Substitutions in a nanobody against an Hsp90 ATPase activator homologue

The target is the Activator of Hsp90 ATPase homologue 1/2-like C-terminal domain-containing protein from Alphaproteobacteria.

Target sequence: MSFDPATDLELTRRFAAAPATVWRCLTEPALIERWFAPRPVVTRDVSLDLRPGGSFRSVMDVPGHGEMPGHGCVLEVDPGRRLVWTDLMRGGWHPNAGSFGFTAVLTLEPEGEGTLYRAQALHRSQEQRAGHEKMGFHEGWGAAADQLGELAASL

Starting nanobody, numbered sequentially along the chain: QVQLVESGGGLVQTGGSLRLSCAASGRTSSILVIGWFRQAPGKEREFVSSILWYFSSTFYANSVKGRFTISRDNAKNTVYLQMNSLKAEDTAVYYCAAIQIRTNSDDSTEEYDYWGQGTQVTVSS

Predicted starting complex, target first:
């Protein structure tokens, strides 16, 4: 996967949990609900058709603010290693009028008994990248990644 | 910590428009929500509008839908409330407020963490 530092953002984390355990957290709807959004945002009603072109649905519930349904599309599945999805399309490869517009690339590499987790956000332009970083990509996606590591360690 | 400063209040005639600003400073990258509230004399503070920082999703109280628009300028860490078709009932002190990302796994509070000082909006007939 080619990462372009001009348009893309990334973070890494080292997890104690094995890649197979982290993969469960990335792909099982009930587990996705437990880490996917920074607290106090609640993620629920997750469904994931884990195949290229498959639907990825969720509802984010912000206390006091109502619900935000989301519907993205899975682009690539390499079991236990890599999941790529986008909010630019909904299930079945249909273009989506998504509000932000990015592709997420999540990779897992064995590191001893644990996992090196890498999350990348691919953007349409340098301007979108700069805006996402100023919005707090490292804090927001970092909080979600820390929640993922905590969950995986508890399984 | 986060500091919030409102501006843009003032006196306006019924049917007029104002734009409020909420400038955020400090540890702004941990902000999850910016919301606007208002409080008229003798009344309880009420929710007006909010924007979810990371997802750019917006929410509105029913009393302001179609008239007010919340937006954000990410470059300036500033949230705006565009208020159109103002009515006498919109007269109030307007406050912006923020919710931060929670780092404690047991922390479930829904309360806003930081509040601005408020800016007065007066709508005259």
């Amino acid at each position: 996967m080619s990462f372009d530092p001009a348009t893309d953002l990334e973070l890494t984390r080292r997890f104690a949990a094995a890649p197979a355990t982290v993969w469960r957290c990335l792909t099982e709807p009930a587990l996705i609900e437990r880490w996917f959004a920074p607290r106090p945002v609640v993620t629920r009603d997750v469904s994931l058709d884990l195949r290229p072109g498959g639907s990825f649905r969720s509802v984010m519930d912000v206390p006091g603010h109502g619900e935000m349904p989301g519907h993205g599309c899975v682009l690539e599945v390499d079991p236990g290693r890599r999941l790529v999805w986008t909010d630019l399309m909904r299930g079945g490869w249909h273009p989506n009028a998504g509000s932000f517009g990015f592709t997420a690339v999540l990779t897992l590499e064995p590191e001893g008994e644990g996992t090196l987790y890498r999350a990348q956000a691919l953007h349409r332009s340098q301007e979108q990248r700069a805006g996402h970083e100023k919005m707090g990509f490292h804090e927001g996606w970092g909080a979600a990644a820390d929640q993922l590591g905590e969950l995986a360690a508890s399984l | 910590q986060v500091q919030l400063v409102e501006s843009g209040g003032g006196l306006v005639q019924t049917g007029g428009s104002l734009r409020l600003s909420c400038a955020a400073s400090g540890r702004t990258s941990s902000i999850l929500v910016i919301g606007w509230f208002r409080q008229a004399p003798g009344k309880e503070r009420e929710f007006v509008s909010s924007i979810l920082w990371y997802f750019s999703s917006t929410f509105y109280a029913n009393s302001v839908k179609g008239r007010f628009t919340i937006s954000r300028d990410n470059a300036k860490n500033t949230v705006y409330l565009q208020m159109n078709s103002l009515k006498a009932e919109d007269t109030a002190v307007y406050y912006c407020a923020a919710i931060q990302i929670r780092t404690n796994s047991d922390d479930s509070t829904e309360e806003y963490d930081y509040w601005g000082q408020g800016t007065q909006v007066t709508v005259s007939s």

All structures and binding effects here come from computation rather than measurement.

Step 1. Here's what Ser29→Lys does to this binder: it raises predicted affinity. This CDR1 serine hydrogen-bonds to Glu139 on a target helix. Lysine gives up that bond but lies against both Glu139 and the target's Gly136, so its longer reach may be what helps. The variant becomes the parent sequence, on which the next substitution is made.

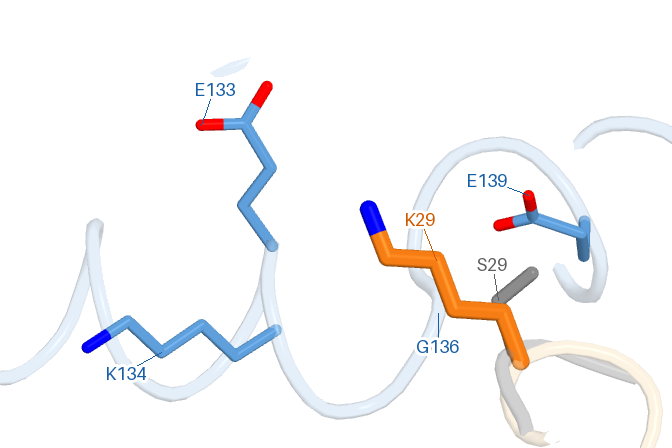
Ser29→Lys beside target Lys134, Gly136 and Glu139, with the old side chain gray, the new one orange and target residues blue. Each close-up shows one of several predicted models, with close polar atoms joined by dashes; a bond that most other predictions lack is treated as absent in the text.

Step 2. Carrying Phe55→Tyr + Asn104→Glu, the modelled complex appears more stable than the parent's. In CDR2, Tyr55 keeps phenylalanine's contacts with target Met60 and Met68, while CDR3 position 104 still only grazes target Arg39. Elsewhere, binder Lys29, Phe59 and Thr109 reach target Lys134, Gly64 and Pro40, respectively. Neither substitution can be credited alone, and both are kept.

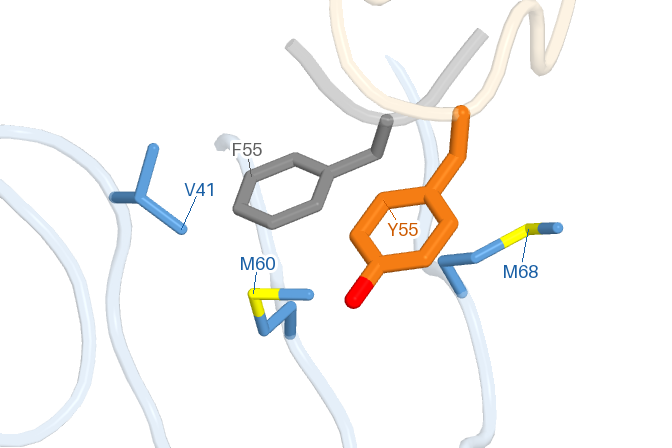
Phe55→Tyr with target Val41, Met60 and Met68.

Step 3. Introducing Glu110→Lys decreases predicted affinity. In the parent, this CDR3 glutamate has no consistent target contact. Lysine reaches the target's Pro63, but neighboring binder Thr109 loses target Pro40 and Val62, and binder Phe59 loses target Gly64. The charge reversal may disturb how the loop sits, and it is dropped.

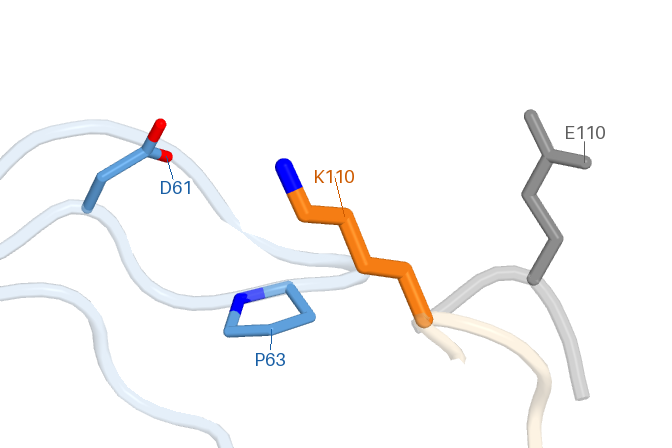
Glu110→Lys with target Asp61 and Pro63.

Step 4. Grafting Trp53→Tyr + Glu104→Lys + Tyr112→Glu onto the parent greatly loosens its predicted grip. Previously, Trp53 in CDR2 brushed target Met135, Glu104 brushed target Arg39, and Tyr112 in CDR3 hydrogen-bonded to target His65. The variant cannot be placed reliably on the target, so there are no new contacts to interpret or assign blame from. The parent stays.

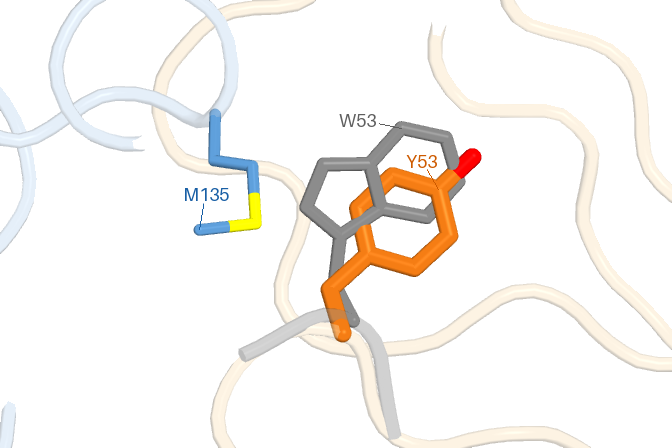
Trp53→Tyr beside target Met135, with the variant laid onto the parent's pose.

Step 5. Lys29→Ser is predicted to be strongly detrimental to binding. Serine recovers its hydrogen bond to target Glu139 but gives up target Lys134 and Gly136. The binder shifts, gaining contact between its Trp53 and target Met135 while losing the hydrogen bond from its Ser50 to target His65. As in step 1, lysine's reach seems worth more than serine's bond, and lysine stays.

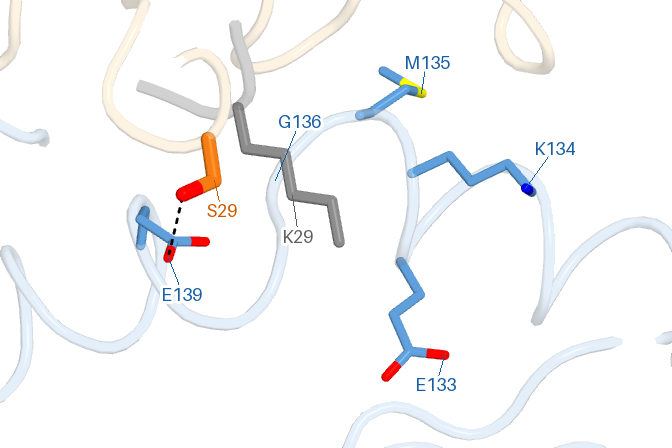
Lys29→Ser with target Lys134, Gly136 and Glu139.

Step 6. Predicted affinity following Ser30→Met + Tyr54→Phe + Tyr112→Arg turns out lower. Met30 in CDR1 makes fuller contact with target Glu139, and Phe54 in CDR2 trades light contact with target Met135 and Gly136 for Pro38 and Gly140. Arg112 loses tyrosine's hydrogen bond and packing with target His65, and the pose moves. That loss is a plausible but unisolated cause, and none of the three is kept.

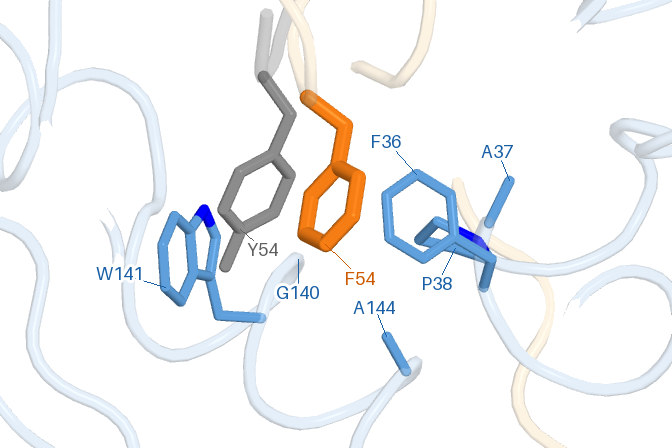
Tyr54→Phe with target Pro38, Gly140 and Trp141, the old binder laid onto the new pose.

Step 7. Here's what Ile101→Gln does: it sharply lowers predicted affinity. This CDR3 isoleucine sits between the target's loop residue Pro38 and its helix residues Glu139 and Ala143. With glutamine, no dependable binding arrangement emerges. A flexible polar amide is probably a poor replacement for a branched hydrocarbon here, so isoleucine stays.

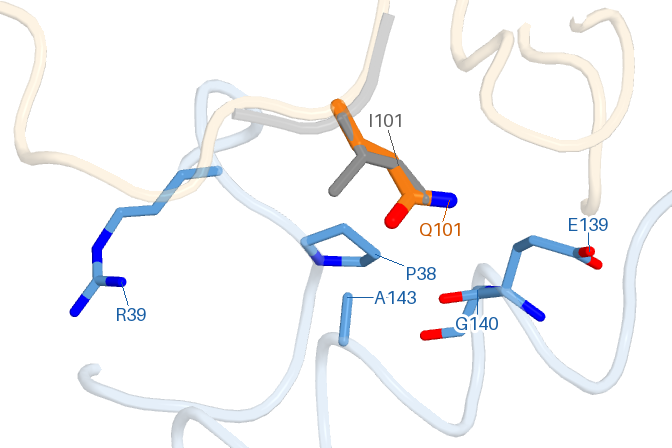
Ile101→Gln with target Pro38, Glu139 and Ala143.

Step 8. Carrying Lys29→Tyr, the modelled complex appears far less stable than the parent's. Lysine lies along target Lys134, Gly136 and Glu139, whereas the tyrosine variant has no trustworthy placement. A rigid ring may not fit where a flexible chain does, though no contacts are available to confirm this. The substitution is discarded.

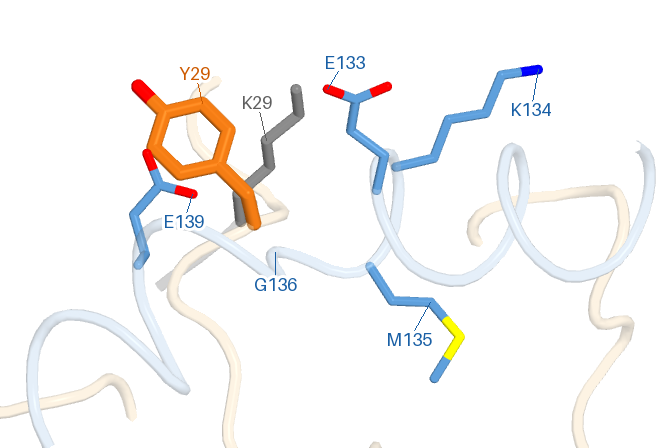
Lys29→Tyr with target Lys134, Gly136 and Glu139.

Step 9. Introducing Ser30→Thr leaves predicted affinity about unchanged. Threonine, larger by a methyl group, rests against target Glu139 where serine only skims it, and binder Ser105 picks up target Arg39. These additions apparently contribute little, and the parent keeps serine.

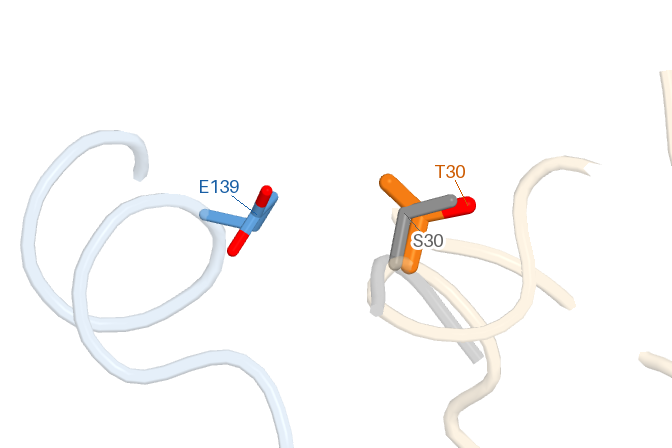
Ser30→Thr beside target Glu139.

Step 10. Grafting Tyr55→Val onto the parent loosens its predicted grip. The ring covers Met60 and Met68 on the target's strands, while valine loses both and just reaches target Phe100. Binder Phe59 and Thr109 lose contacts too. Methionines pack well with aromatic rings, and valine is probably too short to fill this space. Tyrosine stays.

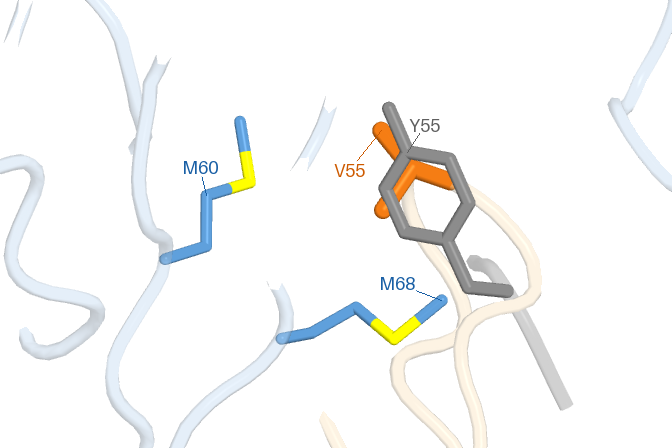
Tyr55→Val with target Met60 and Met68.

Step 11. Tyr54→Ala is predicted to be beneficial for binding. Tyrosine makes only glancing contact with target Met135 and Gly136, and alanine does little more with target Phe100 and Met135. The neighbors change more: binder Trp53 settles onto target Met135, and binder Tyr55 leaves target Met68 to meet Phe100 and hydrogen-bond to His132. Removing bulk seems to let CDR2 seat better, and Ala54 joins the parent sequence.

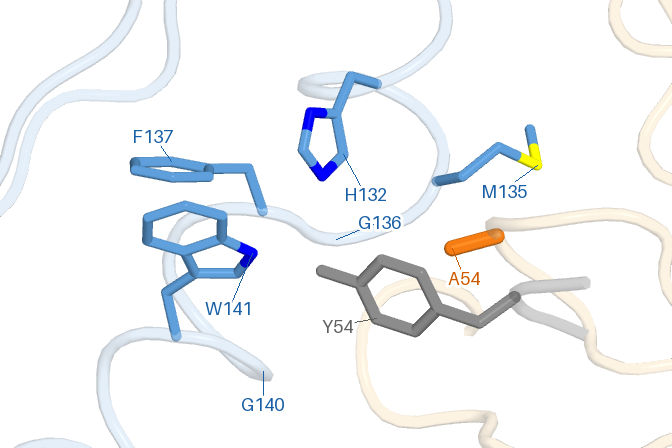
Tyr54→Ala with target His132, Met135, Gly136 and Trp141.

Step 12. Predicted affinity following Trp53→Phe turns out much lower. The smaller ring keeps only marginal contact with target Met135. Binder Lys29 also loses target Lys134 and Gly136, and binder Leu52 loses target Met68. Tryptophan's broad face probably covers the methionine and steadies the surrounding loops, so it is retained.

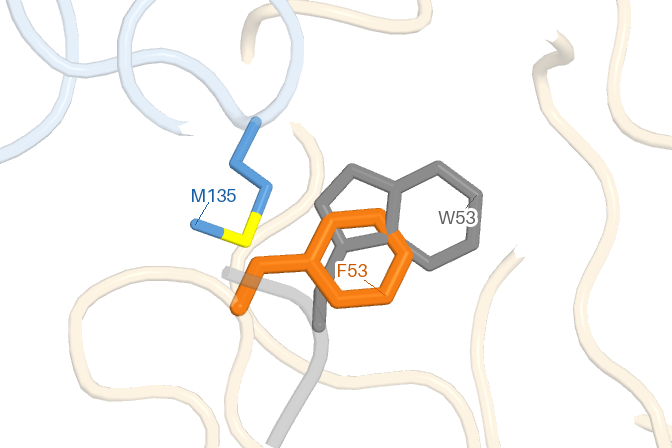
Trp53→Phe beside target Met135.

Step 13. Here's what Lys29→Glu + Ala97→Asp + Tyr112→Thr does: it greatly raises predicted affinity. In CDR3, Ala97 had no lasting target contact, but Asp97 hydrogen-bonds to target His65, which the shortened Thr112 now hardly touches. Binder Val33 and Phe37 close in on that histidine, and binder Ser50 switches its hydrogen bond to the histidine's backbone. Glu29 loses target Lys134 and Gly136 and sits near the like-charged target Glu139, which hardly explains a gain. A better-fitting site for His65 is the likelier reason, but the effects are not separated. All three are carried forward.

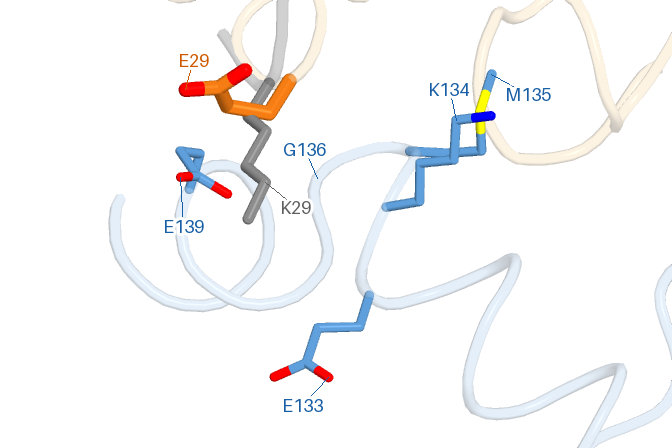
Lys29→Glu with target Lys134, Gly136 and Glu139.

Step 14. Carrying Ser57→Thr, the modelled complex appears about as stable as the parent's. Either side chain at this CDR2 position leans on target Met68, and the extra methyl finds no new partner. Serine stays.

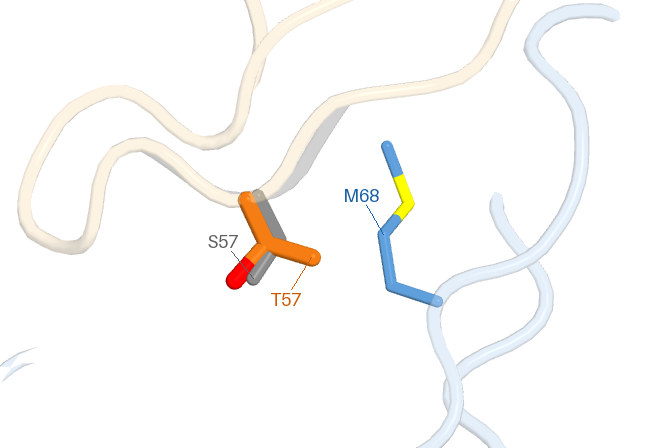
Ser57→Thr beside target Met68.

Step 15. Introducing Ile101→Tyr markedly decreases predicted affinity. Tyrosine keeps target Pro38 and Glu139 and adds Gly140, while binder Glu111 loses target Pro63. Those contacts alone don't explain so large a drop. Together with step 7, it suggests a site that prefers a compact nonpolar side chain, and isoleucine remains.

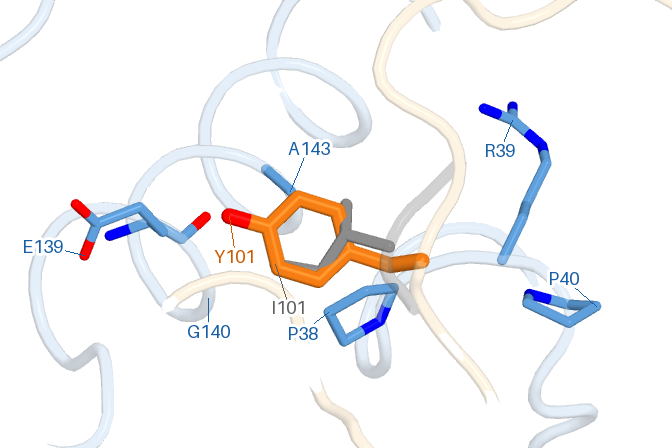
Ile101→Tyr with target Pro38, Glu139, Gly140 and Ala143.

Step 16. Grafting Phe59→Tyr onto the parent leaves its predicted grip essentially unchanged. Both rings lie over the target's strand at Gly66 and Glu67, on the CDR2 side of the interface. The hydroxyl adds no hydrogen bond to the target, and phenylalanine is kept.

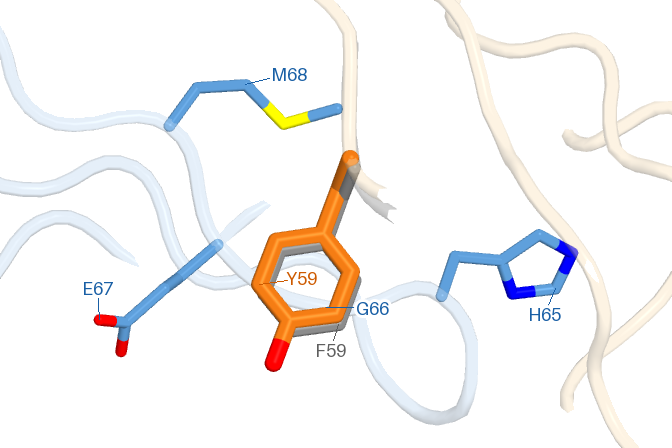
Phe59→Tyr with target Gly66 and Glu67.

Step 17. Asp97→Arg is predicted to be highly detrimental to binding. Arginine still touches target His65 but loses aspartate's hydrogen bond, and binder Glu111 comes away from target Pro63. A short carboxylate can accept a hydrogen bond from histidine, which a long cationic side chain cannot. This supports a role for Asp97 in step 13, although arginine's bulk may also matter. Aspartate stays.

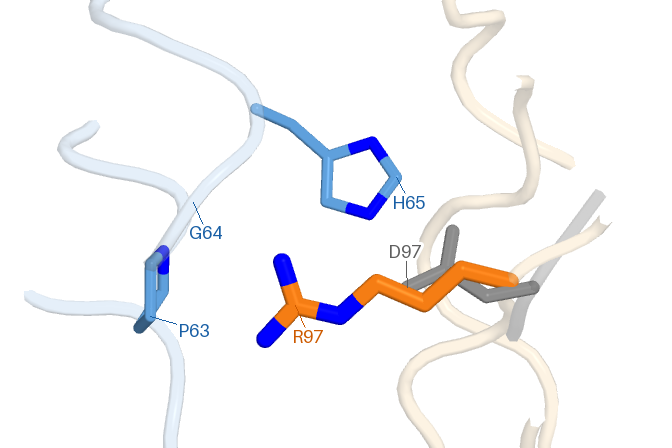
Asp97→Arg with target Pro63, Gly64 and His65.

The best design overall is the one from step 13, carrying Ser29→Glu + Tyr54→Ala + Phe55→Tyr + Ala97→Asp + Asn104→Glu + Tyr112→Thr. It is predicted to bind far better than the starting nanobody, with a confidently modelled interface.

Final sequence: QVQLVESGGGLVQTGGSLRLSCAASGRTESILVIGWFRQAPGKEREFVSSILWAYSSTFYANSVKGRFTISRDNAKNTVYLQMNSLKAEDTAVYYCDAIQIRTESDDSTEETDYWGQGTQVTVSS

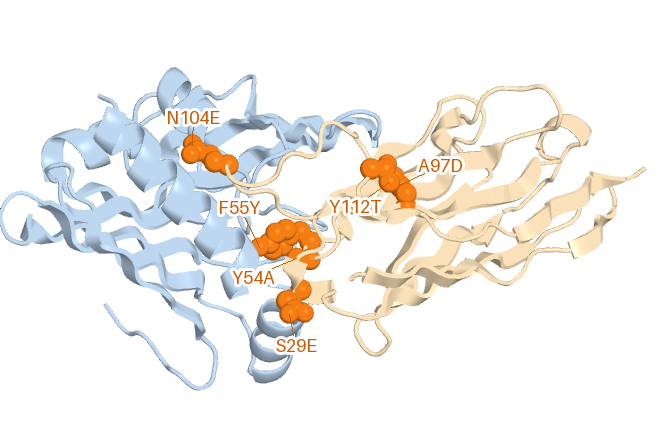
The whole final complex, with the target pale blue, the binder pale orange and side chains that differ from the start as orange spheres.

So what does this target want? The predictions favor enclosing its His65 with the binder's Val33, Phe37, Phe47, Ser50 and Ile99, with Asp97 as a hydrogen-bond partner and the small Thr112 nearby. In CDR2, they favor tryptophan at 53 against target Met135, a small residue at 54, and an aromatic at 55, where tyrosine ends up hydrogen-bonding to target His132 and Trp141. In CDR3, they favor the compact, nonpolar Ile101 against target Pro38 and Glu139, next to Arg102, whose backbone pairs with that of target Arg39.

Binder positions 30, 57 and 59 tolerate conservative swaps without predicted gain. At 29, lysine beats serine and tyrosine. Glu29 and Glu104 each arrived with other substitutions and end up near target carboxylates, Glu139 and Glu150 respectively, so neither is an established preference. The predictions argue against shrinking the binder's Trp53 or Tyr55, replacing its Ile101 with a polar or aromatic residue, and putting arginine at 97 or lysine at 110.